The target was a putative transcriptional regulator from Bacillus, possibly a single domain of it.

Target sequence: MKNIFKELFQSNRISQTEQYGVVIITENPEKDSVLYQEELRAMMRYHHVVKYHEISAEEIRNIAPHLPLDKLPAFALIREGIYRSESLKSRLEDTIVCSAKTGEIIVMIELLGQQK

Starting nanobody (both chains numbered sequentially): QVQLVESGGGLVQAGDSLRLSCAASGRTSSILLMAWFRQAPGKEREFVAAIVWRSGSTYYADSVRGRFTISKDNAKNTVNLRMNSLKSEDTAIYYCAAQTPRRRDSFLKGDFYDYWGQGTQVTVSS

In silico complex, binder last:
């Protein structure tokens, strides 16, 4: 799975087009990976989604308490790329959308890829 | 410029089906997303359904999921909303909306959309 997608998701030809990441929020990231594999696979199919992060809800409540965590797993769409020195906390402050409804995330991913 | 014209509204009874259409004209090649919103008397306008123009990916508000279906006809530049199992709570003016390239937060909010139709009334009686 991950090896096949590496070339698709790791483009180094960024023509000033923004790149995005998905933050996956669960109670226990080390044990909860089974809960979102299909969702993650669907989101990572898009070439402009270049990275994912796994983080606990407890840590999100500490570093990004503004994010709505009504249901888990939740997914936050963030910007990556040209702001490569920024921390995850800093990037989460500019979250584009955060939702447990993967369809909402995927529609936003598709729209961001069509901004040319 | 894009112009949107809704049609298909009317008076129906609870349990009935109804099909709305939205015809897009003008510079439609710039459209990325088409959506339906609705506004009941005394309420804020709310998101109903959206379809990504190129891919056909859809998204529905929870209140209509399973009952409503959004679809598109590329040849006619139209978006349709088939509404099944209508309830009195579905009574509203239904608006068609279109988004062109812009950076915005959420397609669930009206400010996301650049173009709007004038609306078509749907009334569901008991």
């Amino acid at each position: 799975m991950k090896n096949i997608f590496k070339e698709l998701f790791q483009s180094n030809r960024i023509s000033q087009t923004e790149q995005y990441g998905v933050v996956i929020i669960t109670e226990n990231p080390e044990k909860d990976s089974v809960l979102y594999q299909e969702e993650l696979r669907a989101m990572m199919r898009y070439h402009h989604v270049v990275k994912y992060h796994e983080i606990s809800a407890e840590e999100i409540r500490n570093i990004a308490p503004h994010l709505p965590l009504d249901k888990l797993p939740a997914f936050a769409l963030i910007r990556e790329g040209i702001y490569r020195s920024e921390s995850l906390k800093s990037r989460l402050e500019d979250t584009i959308v955060c939702s447990a409804k993967t369809g909402e995330i995927i529609v936003m991913i598709e729209l961001l890829g069509q901004q040319k | 410029q894009v112009q949107l014209v809704e049609s298909g509204g009317g008076l129906v009874q609870a349990g009935d089906s109804l099909r709305l259409s939205c015809a897009a004209s003008g510079r439609t090649s710039s459209i990325l997303l088409m959506a339906w919103f609705r506004q009941a008397p005394g309420k804020e306008r709310e998101f109903v359904a959206a379809i990504v123009w190129r891919s056909g990916s859809t998204y529905y508000a929870d209140s209509v999921r399973g009952r409503f279906t959004i679809s598109k006809d590329n040849a006619k530049n139209t978006v349709n909303l088939r509404m099944n199992s209508l309830k009195s709570e579905d009574t509203a003016i239904y608006y068609c909306a279109a988004q062109t390239p812009r950076r915005r937060d959420s397609f669930l909010k009206g400010d996301f959309y650049d173009y709007w139709g004038q609306g078509t009334q749907v009334t569901v009686s008991s």

All structures and outcomes below are unverified predictions from a structural model.

## Step 1: Gln99Leu

Gln99Leu in CDR3 gave a far poorer predicted binder. The glutamine had only grazed the target's Leu111, and the variant could not be placed reliably, leaving the loss unexplained.

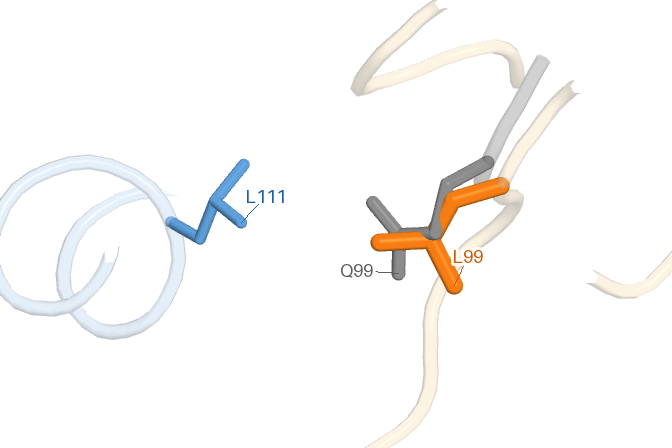
Gln99Leu beside target Leu111, with the old side chain gray, the new one orange and target residues blue. Only one of the repeated predictions is pictured each time, with dashes for its possible hydrogen bonds; the text counts only contacts that most of the models share.

## Step 2: Asp105Gln

The CDR3 mutation Asp105Gln produced a poorer predicted binder. Aspartate had brushed the target's Met108, and glutamine brushed both Met108 and Ile96. The longer polar side chain may have fitted badly beside these hydrophobic residues.

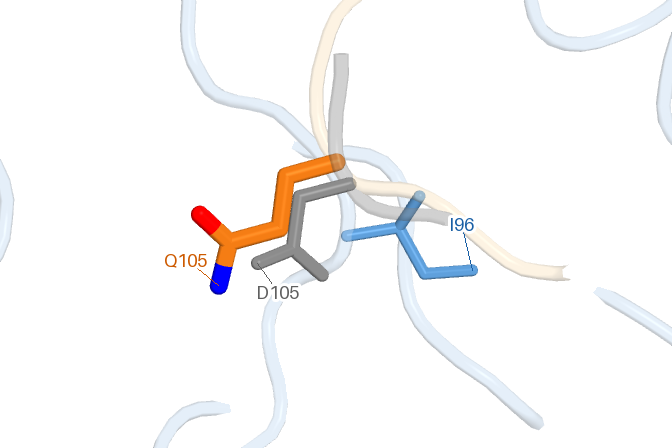
Asp105Gln beside target Ile96.

## Step 3: Leu33Trp

With Leu33Trp in CDR1, the nanobody was a far poorer predicted binder. Leucine had packed against the target's Leu111, whereas tryptophan yielded no dependable pose. Its ring was probably too bulky for the site.

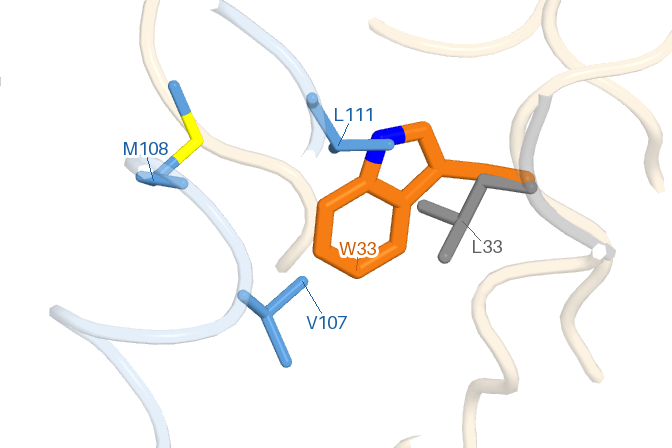
Leu33Trp, laid onto the earlier pose, with target Val107, Met108 and Leu111.

## Step 4: Ser57Arg

Ser57Arg in CDR2 made a better predicted binder, which became the parent sequence. Serine had offered only a hydrogen bond to the target's Glu110. Arginine formed a salt bridge with it, packed along the helix at Ile106, Val107 and Glu110, and hydrogen-bonded to Tyr46 in a loop. Its long stem and positive tip apparently suited this partly hydrophobic, partly acidic patch. Binder Arg54 also came to rest against target Gln114.

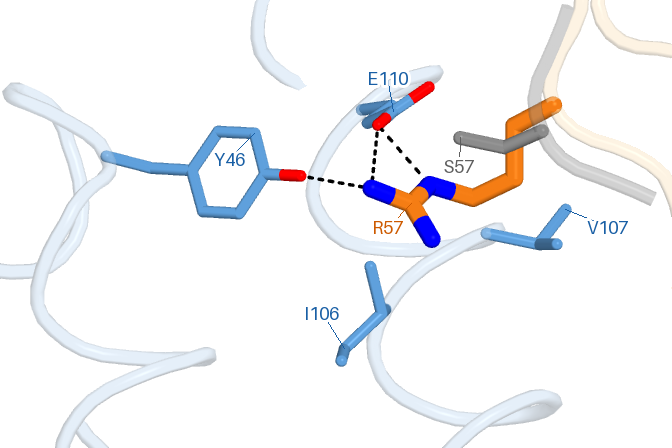
Ser57Arg with target Tyr46, Ile106, Val107 and Glu110.

## Step 5: Asp105Gly

A better predicted binder resulted from Asp105Gly, and the mutation was carried forward. Like aspartate, glycine made only marginal contact with the target's Ile96 and Met108, but binder Arg102 and Arg103 gained backbone hydrogen bonds to target Gln115 and Arg79, respectively. Removing the side chain may have let CDR3 settle in a way that neither aspartate nor glutamine allowed.

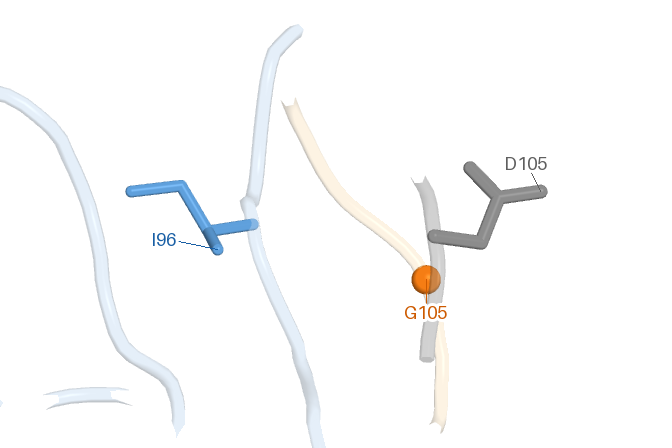
Asp105Gly beside target Ile96.

## Step 6: Val52Thr and Arg103Lys

Together, Val52Thr in CDR2 and Arg103Lys in CDR3 gave a poorer predicted binder. Valine had packed against the target's Val107 and Leu111, which the more polar threonine only skimmed. Lysine avoided arginine's close approach to the like-charged target Arg79, but also lost the backbone hydrogen bond to it. Either mutation could have been responsible.

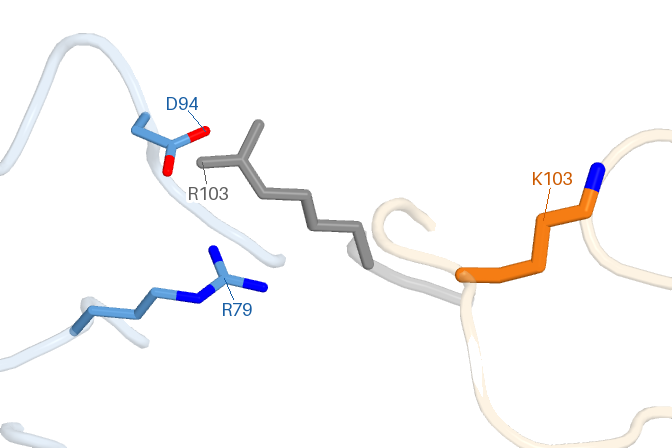
Arg103Lys with target Arg79 and Asp94.

## Step 7: Gln99Leu

On the updated parent sequence, Gln99Leu yielded a poorer predicted binder. Leucine packed against the target's Leu111, which glutamine had hardly reached. That hydrophobic pairing would ordinarily be favorable, so the contacts did not explain the result.

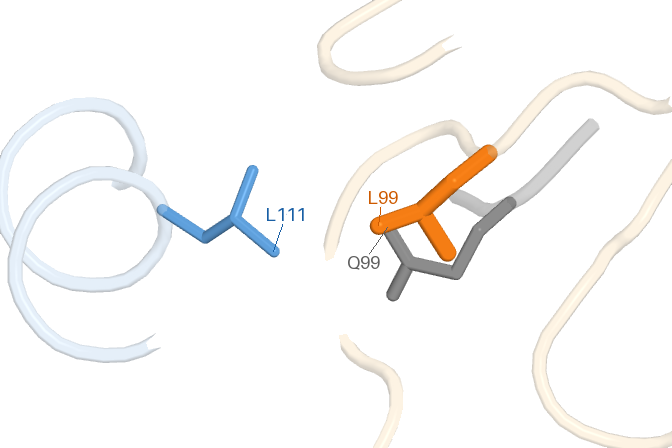
Gln99Leu beside target Leu111.

## Step 8: Val52Gln

The Val52Gln variant was a far poorer predicted binder. Glutamine stayed against the target's Leu111 and hydrogen-bonded to Glu110 and Gln114, but gave up valine's packing on Val107. Its neighbors suffered too: binder Arg54 left Gln114, Ser55 lost its hydrogen bond to Glu110, and Arg57 lost its bond to Tyr46. A longer polar residue here seemed to disrupt more of CDR2 than its new bonds could repay.

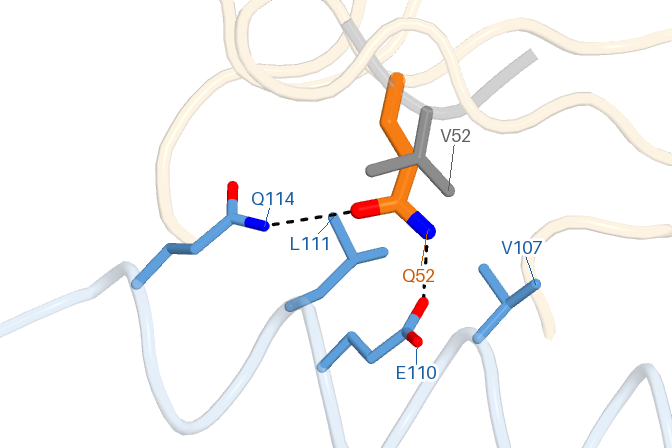
Val52Gln with target Val107, Glu110, Leu111 and Gln114.

## Step 9: Tyr59Leu

Tyr59Leu in CDR2 led to a poorer predicted binder. Both residues lay against the target's Gly103 and Glu104. A flat ring may have covered the helix surface exposed by glycine better than a branched side chain could.

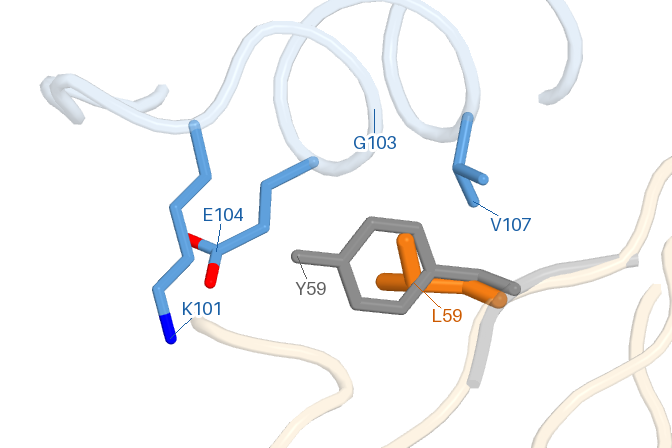
Tyr59Leu with target Lys101, Gly103, Glu104 and Val107.

## Step 10: Tyr59Leu and Arg102Gln

Combining Tyr59Leu with Arg102Gln in CDR3 also gave a poorer predicted binder. Leucine kept tyrosine's contacts, and glutamine kept the backbone hydrogen bond to the target's Gln115, although binder Leu32 stopped packing on that residue. Since Tyr59Leu was unfavorable alone, the effect of Arg102Gln remained unclear.

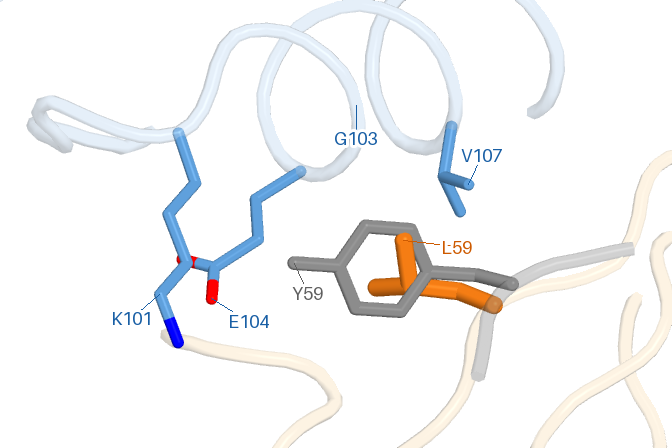
Tyr59Leu with target Lys101, Gly103, Glu104 and Val107.

## Step 11: Leu32Asp

Leu32Asp in CDR1 left a comparable predicted binder and was not retained. Leucine had packed against the target's Gln115, whereas aspartate only grazed Leu111 and Gln114. The lost contact, near the end of the target chain, evidently contributed little.

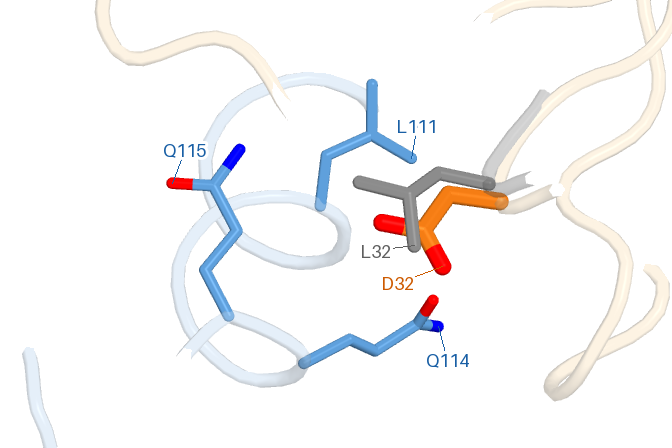
Leu32Asp with target Leu111, Gln114 and Gln115.

## Step 12: Gln99Leu and Pro101Arg

The CDR3 pair Gln99Leu and Pro101Arg produced a better predicted binder and became part of the parent sequence. Leucine again turned a glancing contact with the target's Leu111 into packing. Proline had rested on target Gln115, while arginine found no stable partner.

The surrounding interface rearranged. Binder Leu32 and Arg54 gained backbone hydrogen bonds to target Gln114, and Tyr59 packed on Val107. Meanwhile, Leu32 left Gln115, and the backbone bonds gained in step 5 disappeared. Because Gln99Leu alone had been unfavorable on the same parent sequence, the gain required Pro101Arg, perhaps because removing proline freed the loop. Whether Leu99 also helped was not established.

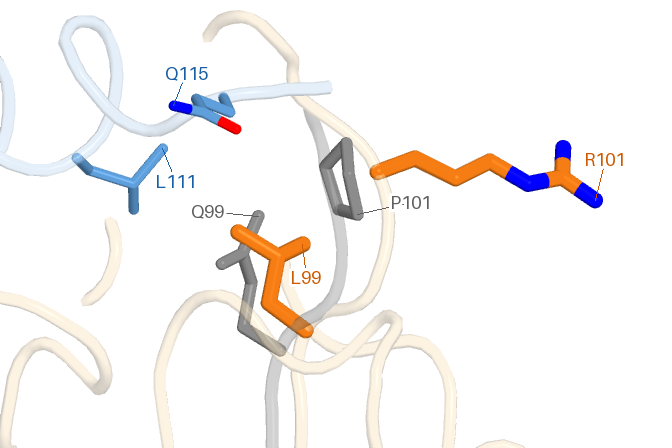
Gln99Leu and Pro101Arg with target Leu111 and Gln115.

## Step 13: Arg54Ser and Arg102Lys

Arg54Ser in CDR2 with Arg102Lys in CDR3 gave a similar predicted binder, and neither was kept. Serine preserved arginine's packing and backbone hydrogen bond with the target's Gln114, and added another hydrogen bond to it. Lysine, like arginine, packed on target Leu112 and bonded to the backbone of Leu112 and Gln114. Either basic residue appeared to suit this helix end, where carbonyl groups are typically exposed.

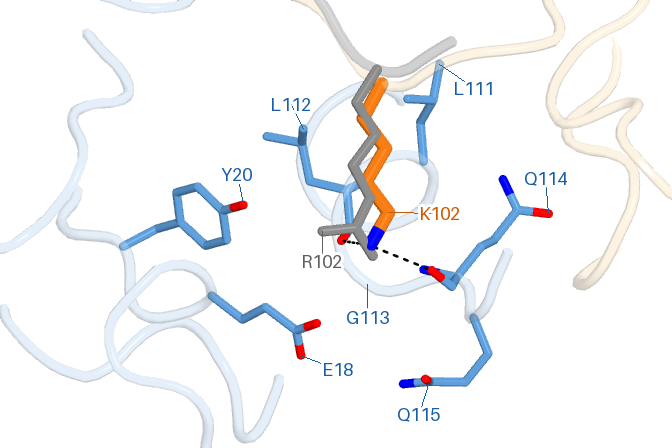
Arg102Lys with nearby target residues, including Leu112, Gly113 and Gln114.

## Step 14: Arg104Phe

A poorer predicted binder came from Arg104Phe in CDR3. Arginine had packed on the target's Ile96 and formed a salt bridge with Asp94. Phenylalanine packed on Ile96 and Arg79 but could not pair with the acid. That loss probably outweighed both the added packing and a new salt bridge between binder Asp62 and target Lys101.

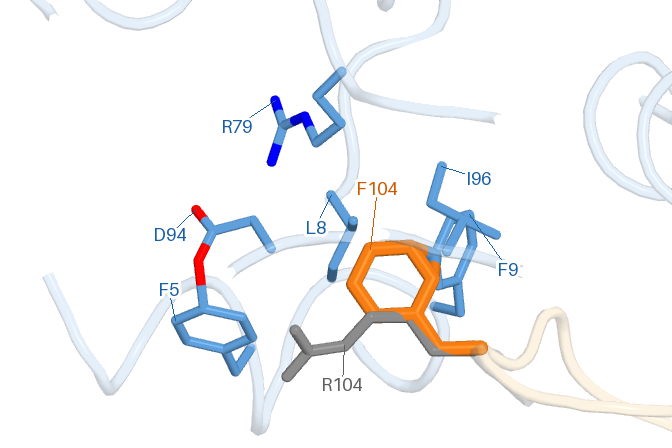
Arg104Phe, with the old binder laid onto the new pose, near target Arg79, Asp94 and Ile96.

## Step 15: Arg54Lys

The Arg54Lys variant was about as good a predicted binder as the parent sequence, which stayed unchanged. Lysine retained the packing and backbone hydrogen bond with the target's Gln114. As serine had done so too, the backbone seemed to matter more here than the side chain.

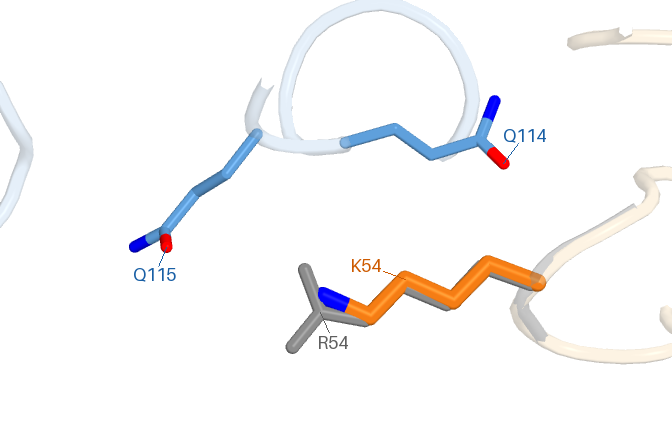
Arg54Lys with target Gln114 and Gln115.

## Step 16: Arg57Phe and Leu99Ser

Arg57Phe and Leu99Ser together made a poorer predicted binder. Phenylalanine still packed on the target's Ile106, Val107 and Glu110, but lacked the Glu110 salt bridge and the Tyr46 hydrogen bond. Serine lost leucine's contact with target Leu111. Binder Arg54 and Arg102 also lost hydrogen bonds to target Gln114, and gains elsewhere apparently did not compensate. The two mutations' effects could not be separated.

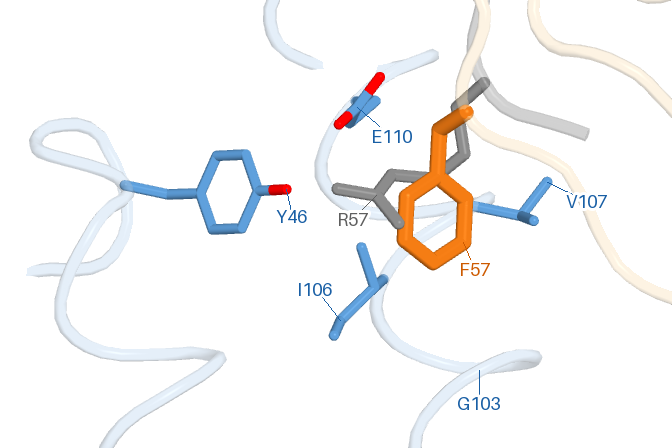
Arg57Phe with target Tyr46, Gly103, Ile106, Val107 and Glu110.

## Step 17: Arg57Met and Leu108Asp

With Arg57Met and the CDR3 mutation Leu108Asp, the nanobody was a poorer predicted binder. Methionine preserved arginine's packing but neither of its polar interactions. Aspartate replaced leucine's packing on the target's Glu104 with a nearby like charge, and binder Ser106 lost its hydrogen bond to that glutamate. Both mutations plausibly contributed.

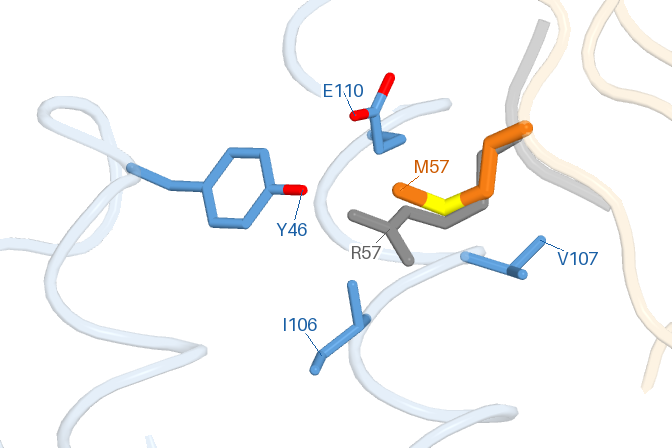
Arg57Met with target Tyr46, Ile106, Val107 and Glu110.

## Resulting design

The best design came from step 12 and carried Ser57Arg, Gln99Leu, Pro101Arg and Asp105Gly. It was a far better predicted binder than the starting nanobody, with a confidently modelled interface.

Final sequence: QVQLVESGGGLVQAGDSLRLSCAASGRTSSILLMAWFRQAPGKEREFVAAIVWRSGRTYYADSVRGRFTISKDNAKNTVNLRMNSLKSEDTAIYYCAALTRRRRGSFLKGDFYDYWGQGTQVTVSS

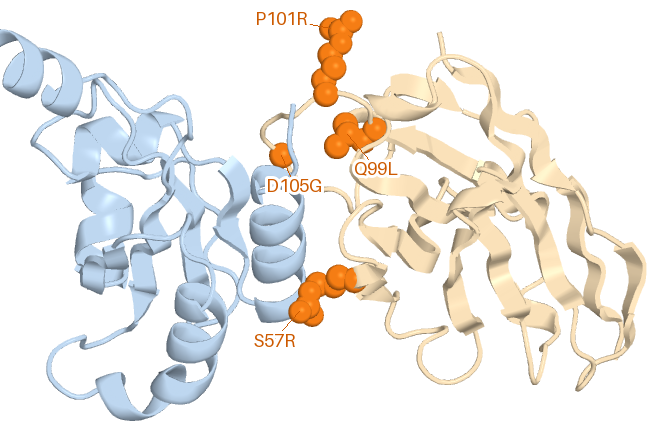
The final complex, with the target pale blue, the binder pale orange and the mutated side chains as orange spheres.

## What the predictions favored

The predictions favored hydrophobic coverage of the target helix bearing Val107, Met108 and Leu111. Binder Leu33, Leu99, Phe107 and Phe112 supplied it, although the two phenylalanines were never varied and Leu99 was favored only alongside Pro101Arg. Position 52 did best with a small nonpolar residue, and position 59 preferred tyrosine to leucine over target Gly103.

Around this core, the model favored arginines that both packed and paired with an acid: binder Arg57 with target Glu110, and Arg104 with target Asp94. Glycine suited binder position 105, where its backbone ultimately hydrogen-bonded to the target strand at Ile96. Either arginine or lysine at binder position 102 could engage the helix end, and positions 32 and 54 tolerated the substitutions tried.

The predictions argued against a bulky residue at binder position 33, polar residues at 52 and purely hydrophobic replacements at 104. From paired mutations, they more tentatively disfavored losing the charge at 57 or placing an acid at 108, opposite target Glu104.